# Mutating a nanobody against a STAS/SEC14 domain-containing protein

The target is a STAS/SEC14 domain-containing protein from Chloroflexota.

Target sequence: MVIRPLEIQNAYATYDETTRIVHVTYRGSLDSEVSSAVYEWLNRLIEMVGAEAIFGQIWDFRNVDQFMPDNLQDARKNSRIMNLKQNTGRFPVAMIVKDYYQEEILRGPMKNVPENTRKAIVHSTKDGLAFLQRWHIDNAPESE

Starting nanobody, numbered sequentially along the chain: EVQLVESGGGLVQAGGSLRLSCVASGITLGNGLQAWYRQPPGNERDWVATIVGGYTFYADSVKGRFTVSRDNAKNTLYLQMNSLEPEDTATYYCWDFAGRIWGQGTLVTVSS

Here is the predicted structure of the unmutated complex.
């Protein structure tokens, strides 16, 4: 067991040591305080196990009722800071949404990212896993 | 020592079936990510199938004909290959993500 799950009112985050997949689930109102707690937990995880140990991340937004306006800007900032510190280009990320509204909200943070197939918006856990494993097939190191 | 050892390859006529096994030692497969790849003679290694948790994924060329499965009591990964075609001729390798380890391979030859 590497790190305790994060359990707070509007978020749950865990690392499955067998699959090497990070699972983040949000619910209810998603604000800057909730997302900051998740990113702090995630940064500690990556420092403990290293980015290479992580197969990928699944972020489940399907039970989020409200995306608070300040959260979108803070999430972009926190993600950018984490990417600079933690070499997060070594693993893919899938974001599960329930509908077009959530897709549009999340796609905003992705619009200004260089052409990069590391992140995807999907509609089910199965499709998220399909994306994660496909990314590794497509991005395996040529020499090992 | 950590090892993956494939077996079950051989010569089979087109339309036939084979089951490949990949026995792990020194590492537990569990619900982790394992995959089958194959390398046709003179060609690059191609992805065939992946199992992770309770989910399976297949290359388009083998969907409906191949089934990947895992028996955790035996710490063994399987590939059931049905309706084999000459194009399936290859050395088949298993791979474990957590261990970053390949097996030695088992040759499957499908004759017409």
């Amino acid at each position: 067991m590497v790190i305790r799950p994060l359990e707070i009112q509007n978020a749950y985050a865990t690392y499955d040591e067998t699959t090497r997949i990070v699972h983040v689930t949000y619910r209810g109102s998603l604000d800057s305080e909730v997302s900051s707690a998740v990113y702090e937990w995630l940064n500690r995880l990556i420092e403990m196990v290293g980015a290479e140990a992580i197969f990928g991340q699944i972020w489940d937004f399907r039970n989020v009722d409200q995306f608070m306006p300040d959260n979108l800007q803070d999430a972009r900032k926190n993600s950018r800071i984490m990417n600079l510190k933690q070499n997060t280009g070594r693993f893919p990320v899938a974001m599960i949404v329930k509908d077009y509204y959530q897709e549009e909200i999340l796609r905003g943070p992705m619009k200004n990212v260089p052409e990069n197939t590391r992140k995807a918006i999907v509609h089910s856990t199965k499709d998220g896993l399909a994306f994660l494993q496909r990314w590794h097939i497509d991005n395996a190191p040529e020499s090992e | 020592e950590v090892q993956l050892v494939e077996s079950g390859g051989g010569l089979v006529q087109a339309g036939g079936s084979l089951r490949l096994s990949c026995v792990a030692s020194g590492i537990t497969l569990g619900n982790g990510l394992q995959a089958w790849y194959r390398q046709p003679p003179g060609n690059e290694r191609d992805w065939v199938a992946t199992i992770v948790g309770g989910y399976t994924f297949y290359a388009d060329s083998v969907k409906g004909r191949f089934t990947v499965s895992r028996d955790n009591a035996k710490n063994t990964l399987y590939l059931q290959m049905n309706s084999l075609e000459p194009e399936d001729t290859a050395t088949y390798y298993c791979w474990d993500f957590a261990g970053r380890i390949w097996g030695q391979g088992t040759l499957v030859t499908v004759s017409s």

All structures and changes in binding described here come from computation, not experiment.

## Tyr55→Phe

What happens when the nanobody's Tyr55, in CDR2, loses its hydroxyl? Affinity is expected to stay about the same. Tyrosine rests against Lys126 and Leu129 on a target helix. Phenylalanine does likewise and reaches neighbouring Thr125, while the nanobody's Trp102 picks up the target's Glu142. The hydroxyl appears dispensable, but the starting design remains the parent.

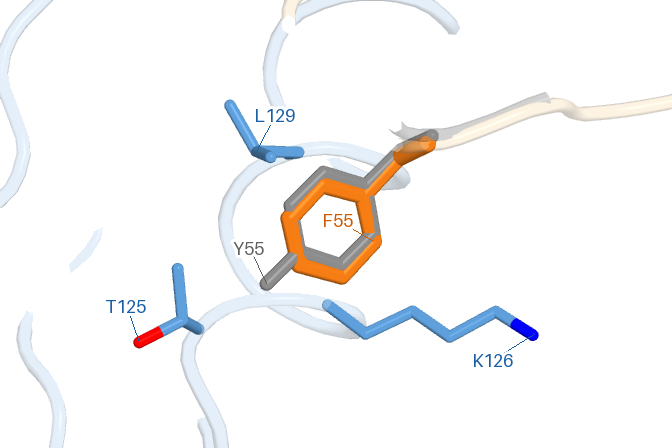
Tyr55→Phe beside the target's Thr125, Lys126 and Leu129, with the old side chain in gray, the new one in orange and target residues in blue. The close-ups each come from a single predicted structure, whose polar contacts are dashed; the text goes by what most predictions agree on, which may be fewer bonds.

## Val52→Ile

How does an extra carbon at CDR2 position 52 fare? The modelled interface improves. Valine contacts Thr19 in a target loop, and isoleucine keeps that contact while extending to Leu129 on the helix. The longer hydrophobic side chain probably fills the space between them more fully. This mutant becomes the parent.

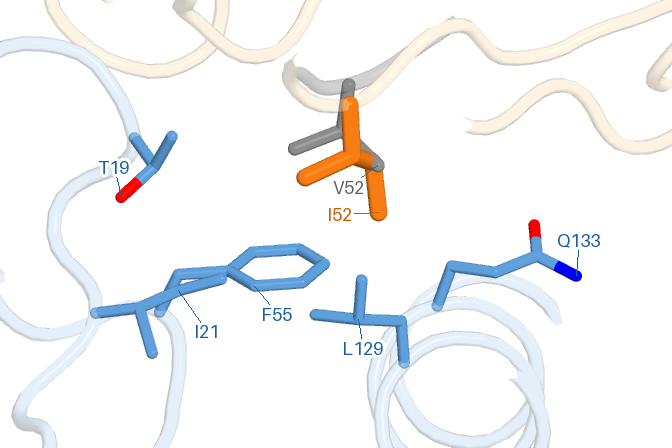
Val52→Ile with the target's Thr19, Ile21, Phe55, Leu129 and Gln133.

## Phe97→Trp

What does a larger aromatic do in CDR3? Phe97→Trp is expected to enhance affinity. Phenylalanine nestles against the target's Arg20, Ile54, Phe55 and His136. Tryptophan retains them all and adds a hydrogen bond to His136. Its broader ring and NH donor plausibly suit a site that mixes hydrophobic and polar groups. Trp97 joins Ile52 in the parent.

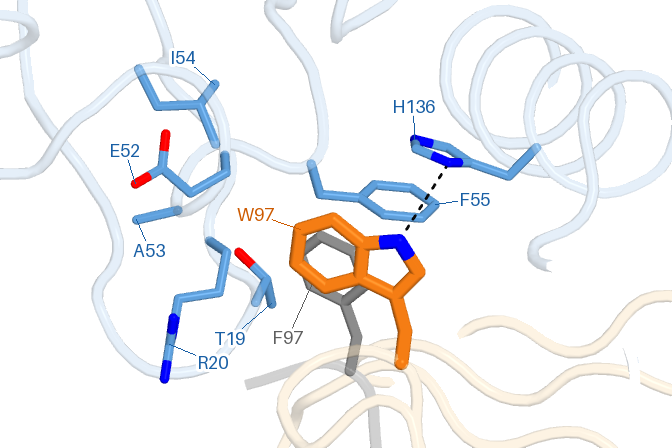
Phe97→Trp among the target's Arg20, Ile54, Phe55 and His136.

## Tyr55→Ser

Can a small polar residue stand in for the nanobody's Tyr55? With serine, the modelled interface deteriorates. Where tyrosine lies against the target's Lys126 and Leu129, serine only grazes Leu129. A hydroxyl without the ring seems a poor substitute, and the parent keeps tyrosine.

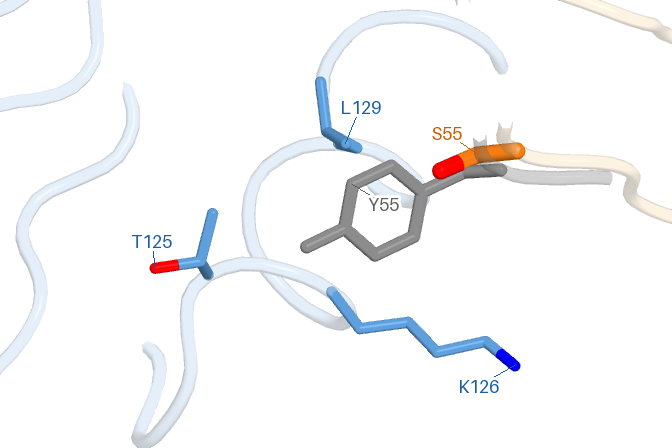
Tyr55→Ser near the target's Thr125, Lys126 and Leu129.

## Phe57→Val

What if CDR2's Phe57 becomes a compact, branched hydrophobe? Valine is expected to reduce affinity sharply. In the parent, phenylalanine spans Lys126, Leu129, Ala130 and Gln133 along the target helix. The mutant cannot be placed on the target with confidence, so its contacts are unknown, but valine is probably too short to cover that stretch. Phe57 stays.

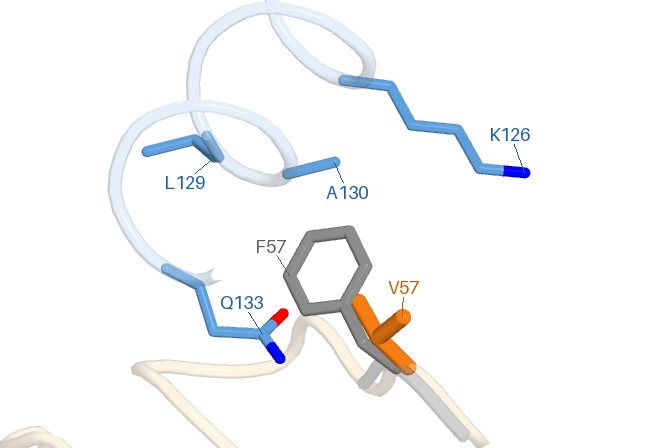
Phe57→Val with the target's Lys126, Leu129, Ala130 and Gln133.

## Phe57→Asn

How does an amide do in the same spot? The modelled interface deteriorates badly. Asparagine gives up the target's Lys126 and Leu129 and merely brushes Ala130 and Gln133. The nanobody's Leu33 and Ile52 now touch Gln133, but its Thr50 loses a hydrogen bond to that residue. Removing the ring apparently unsettles the neighbourhood too, and the mutation is dropped.

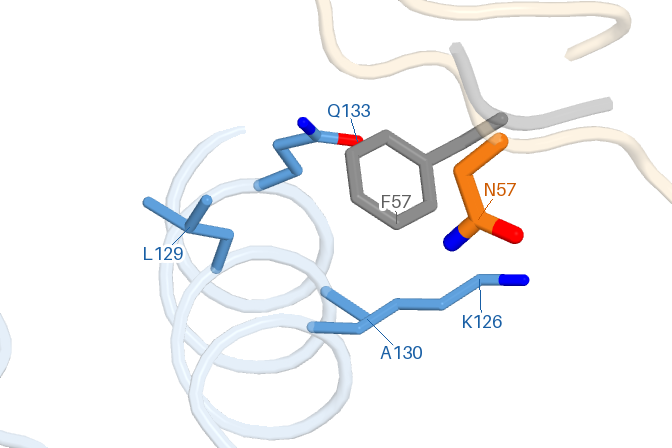
Phe57→Asn beside the target's Lys126, Leu129, Ala130 and Gln133.

## Tyr55→Met

Is a flexible, nonpolar chain interchangeable with the nanobody's Tyr55? Methionine is expected to reduce affinity. It reaches the target's Lys126 and Leu129 just as tyrosine does, although the nanobody's Phe57 loses touch with Lys126. A flat, rigid ring may support this cluster better than a mobile chain can. The parent is unchanged.

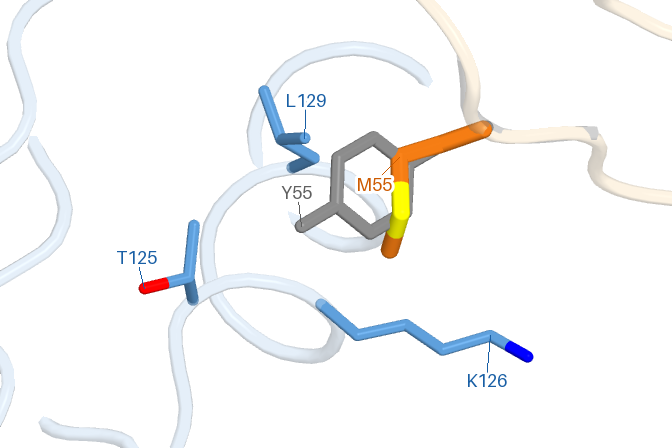
Tyr55→Met near the target's Thr125, Lys126 and Leu129.

## Phe57→Arg

What about a long, charged side chain at nanobody position 57? A large deterioration of the modelled interface follows, and no reliable binding arrangement emerges. Arginine would put a positive charge where phenylalanine covers the target's Leu129 and Ala130, close to the positive Lys126. Lost ring packing and repulsion could both contribute. Phenylalanine is retained.

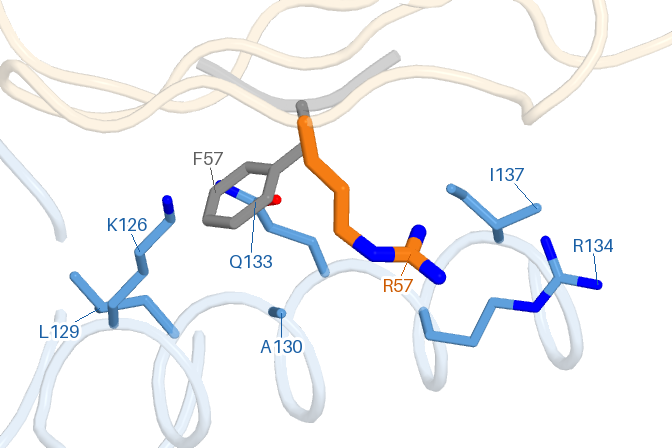
Phe57→Arg with the target's Lys126, Leu129, Ala130, Gln133, Arg134 and Ile137.

## Gly30→Asn

What comes of giving CDR1's Gly30 a side chain? Asparagine is expected to enhance affinity. Glycine has no consistent target contact, and asparagine only skims the target's Thr18, which hardly explains the gain.

Elsewhere, the nanobody's Trp97 gains the target's Ala53, and its Ala98 gains Arg20. Ile52, whose contacts vary between models, shifts from the target's Phe55 back to Leu129. Replacing a flexible glycine may steady CDR1 and subtly reseat the nanobody. Asn30 is carried into the parent.

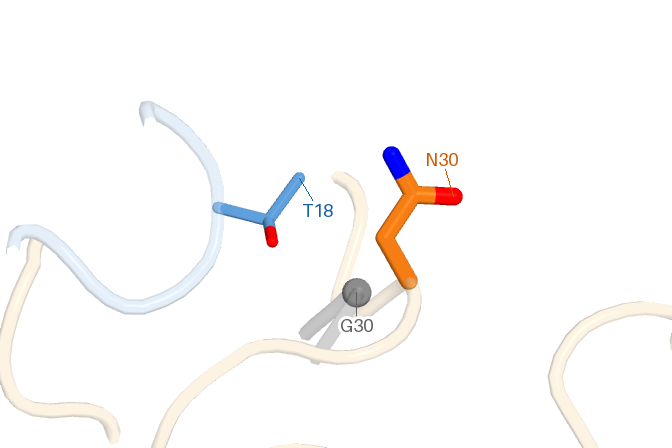
Gly30→Asn beside the target's Thr18.

## Ala98→Val

Does more bulk at CDR3 position 98 matter? The modelled interface is essentially unchanged. Alanine and valine both lean on Arg20 in a target strand, and the added methyl groups find no new partner. The parent keeps alanine.

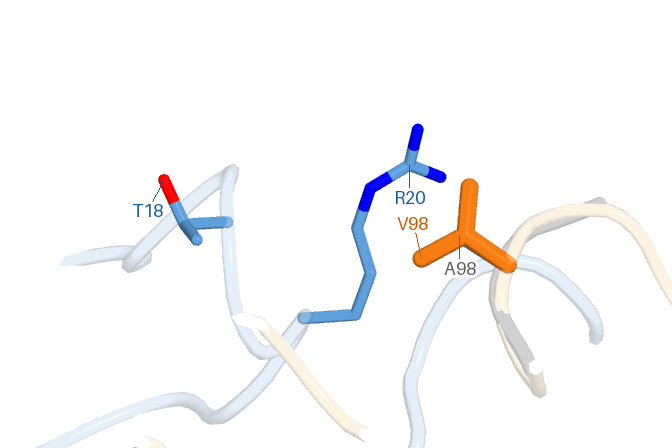
Ala98→Val near the target's Thr18 and Arg20.

## Tyr55→Lys

How is a positive charge received at nanobody position 55? Lysine is expected to reduce affinity severely. The mutant has no trustworthy placement on the target, so any explanation is tentative. It removes the ring that lies on the target's Lys126 and Leu129, and may also be repelled by Lys126. Tyr55 remains.

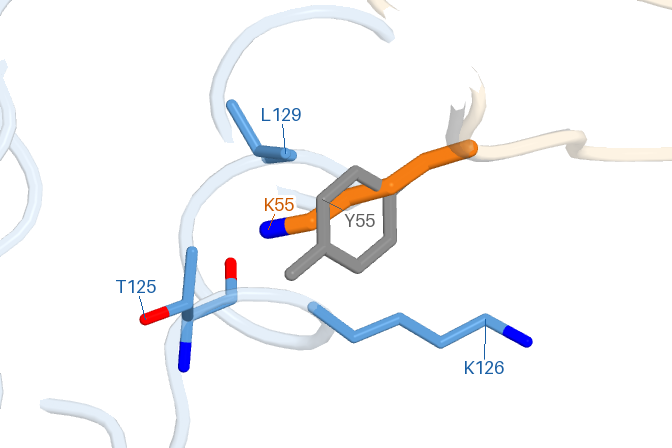
Tyr55→Lys, laid onto the parent's pose, with the target's Thr125, Lys126 and Leu129.

## Arg100→Lys

Can one basic residue replace another in CDR3? Little change in affinity is expected. The nanobody's Arg100 donates a hydrogen bond to the backbone of the target's Glu52, whereas lysine makes only glancing contact there. Either that bond contributes little or the retained charge compensates. Arginine stays in the parent.

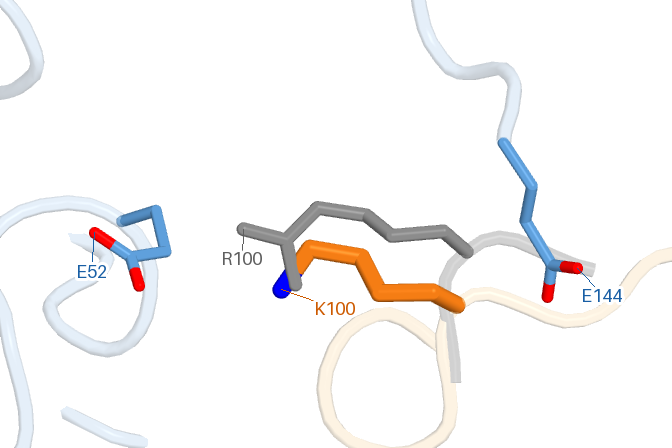
Arg100→Lys with the target's Glu52 and Glu144.

## Leu33→Ile

What does moving the branch point of CDR1's Leu33 do? The modelled interface holds steady. Leucine sits against the target's Phe55, and isoleucine touches Thr19 as well. Meanwhile, the nanobody's Ile52 regains the target's Phe55 and its Ala98 loses Arg20. These shifts seem to balance out, and leucine is kept.

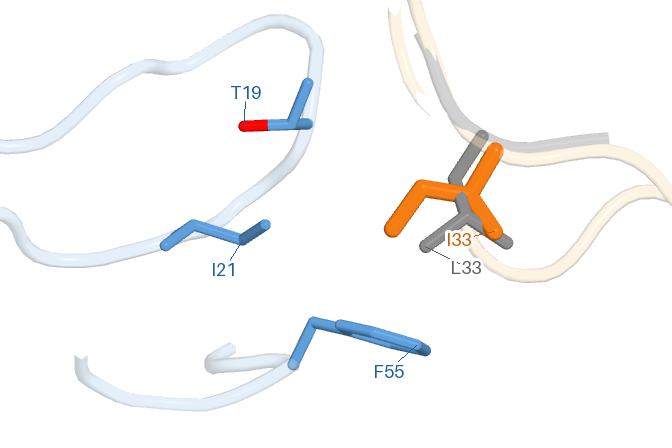
Leu33→Ile near the target's Thr19, Ile21 and Phe55.

## Tyr55→Ala

What if the nanobody's Tyr55 is trimmed to a methyl group? The mutation is expected to reduce affinity. Alanine loses the target's Lys126 and scarcely reaches Leu129. The nanobody's Ile52, Trp97 and Ala98 also let go of the target's Leu129, Ala53 and Arg20, respectively, suggesting that the ring helps seat the wider interface. The parent stands.

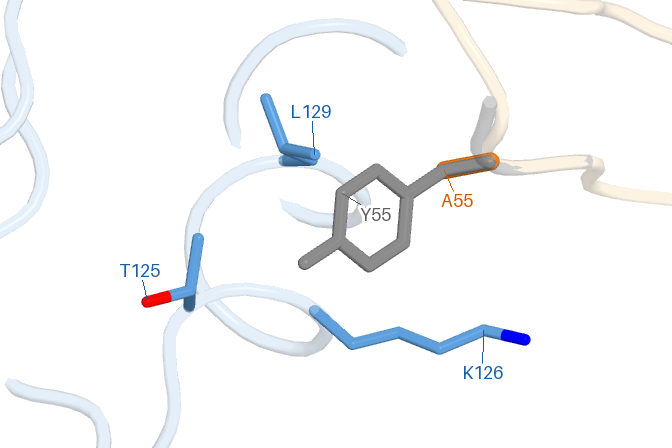
Tyr55→Ala beside the target's Thr125, Lys126 and Leu129.

## Phe57→Trp

How does a bigger ring fare at nanobody position 57? The modelled interface deteriorates. Tryptophan keeps the target's Leu129, Ala130 and Gln133 but misses Lys126. Although the nanobody's Asn30 settles against the target's Thr18, its Trp47, Ile52 and Trp97 lose Gln133, Leu129 and Ala53, respectively. The extra bulk may push these neighbours out of position, and the mutant is set aside.

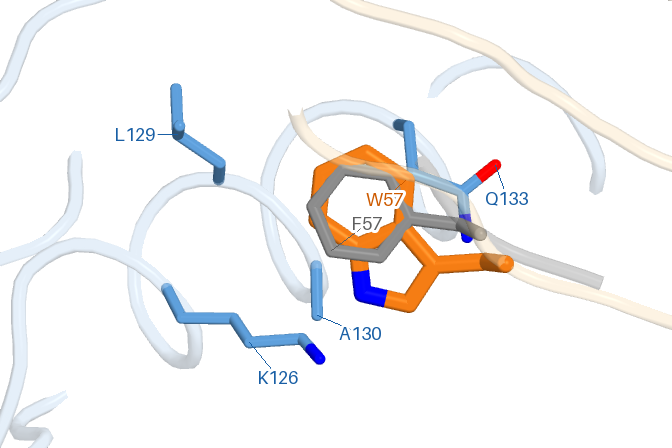
Phe57→Trp with the target's Lys126, Leu129, Ala130 and Gln133.

## Asn30→Leu

Does it matter whether CDR1 position 30 is polar? Leucine is expected to leave affinity much as it is. Like asparagine, it makes only faint contact with the target's Thr18. This suggests that the earlier gain comes from replacing glycine rather than from the amide itself. Asn30 remains in the parent.

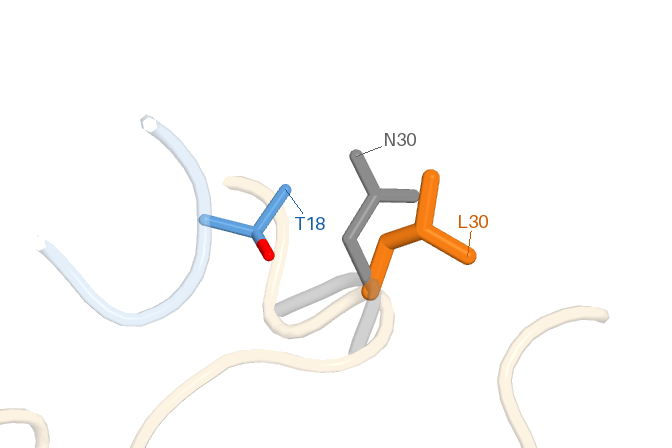
Asn30→Leu beside the target's Thr18.

## Gly53→Asp

What happens when CDR2's Gly53 becomes acidic? The modelled interface neither improves nor deteriorates appreciably. Glycine and aspartate both just graze the target's Thr19, and the carboxylate gains no partner. The position appears peripheral, and the parent keeps glycine.

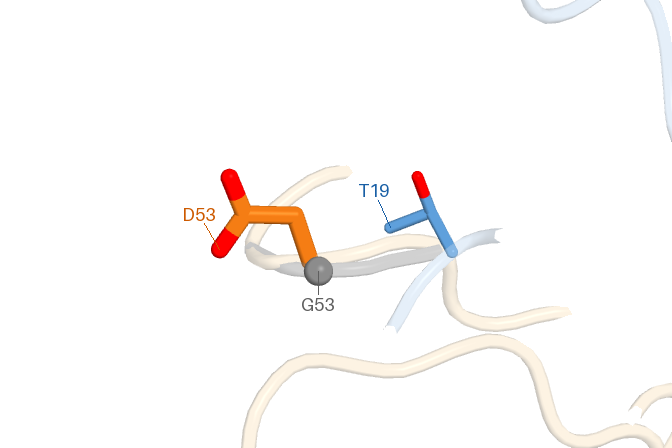
Gly53→Asp near the target's Thr19.

## Tyr55→Trp

How does tryptophan compare with the nanobody's Tyr55? Expected affinity is about level with the parent's. The larger ring covers the target's Lys126 and Leu129, as tyrosine does. Together with the phenylalanine mutant, this suggests that the site needs an aromatic face but is relaxed about which one. Tyrosine is retained.

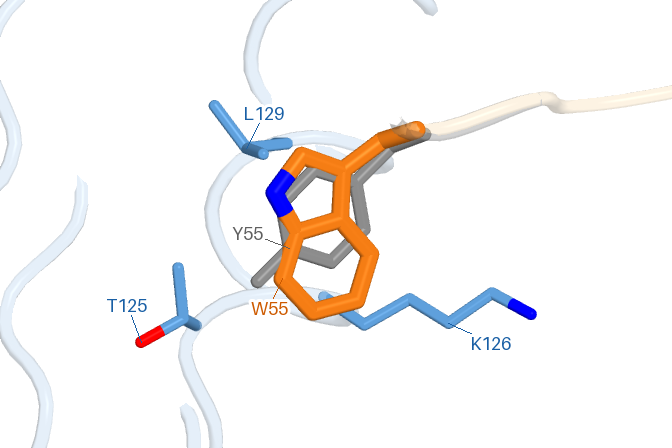
Tyr55→Trp with the target's Thr125, Lys126 and Leu129.

## What this target wants from a binder

The best design carries Gly30→Asn + Val52→Ile + Phe97→Trp. Its interface is modelled with confidence and is greatly improved over that of the starting nanobody.

Final sequence: EVQLVESGGGLVQAGGSLRLSCVASGITLNNGLQAWYRQPPGNERDWVATIIGGYTFYADSVKGRFTVSRDNAKNTLYLQMNSLEPEDTATYYCWDWAGRIWGQGTLVTVSS

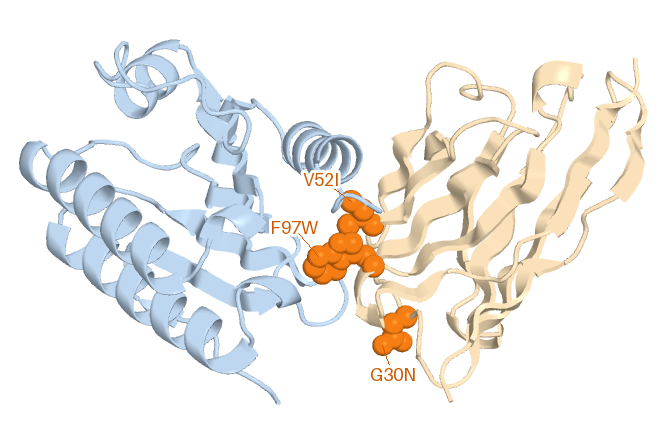
The final complex, with the target in pale blue, the nanobody in pale orange and the side chains that differ from the start as orange spheres.

The predictions favor aromatic rings from CDR2 against the target helix running from Lys126 to Gln133. Nanobody position 57 is the most demanding, with phenylalanine preferred to every alternative tried. Position 55 accepts tyrosine, phenylalanine or tryptophan. Nearby, isoleucine at 52 bridges the target's Thr19 and the helix. The nanobody's Thr50 hydrogen-bonds to the target's Gln133, and its framework Trp47 lies against Gln133, Arg134 and Ile137, though neither is tested by mutation.

In CDR3, the models favor tryptophan at 97, against the target's Arg20, Ala53, Ile54, Phe55 and His136. Its hydrogen bond to His136 is not seen in the final model, so broad packing may be the more dependable benefit. In CDR1, asparagine or leucine is preferred to glycine at 30, and either leucine or isoleucine at 33 covers the target's Phe55. Nanobody positions 53, 98 and 100 each tolerate the substitution tried, without gain.

The predictions argue against removing the ring at nanobody position 55 or 57, placing a positive charge at either, or enlarging Phe57 to tryptophan.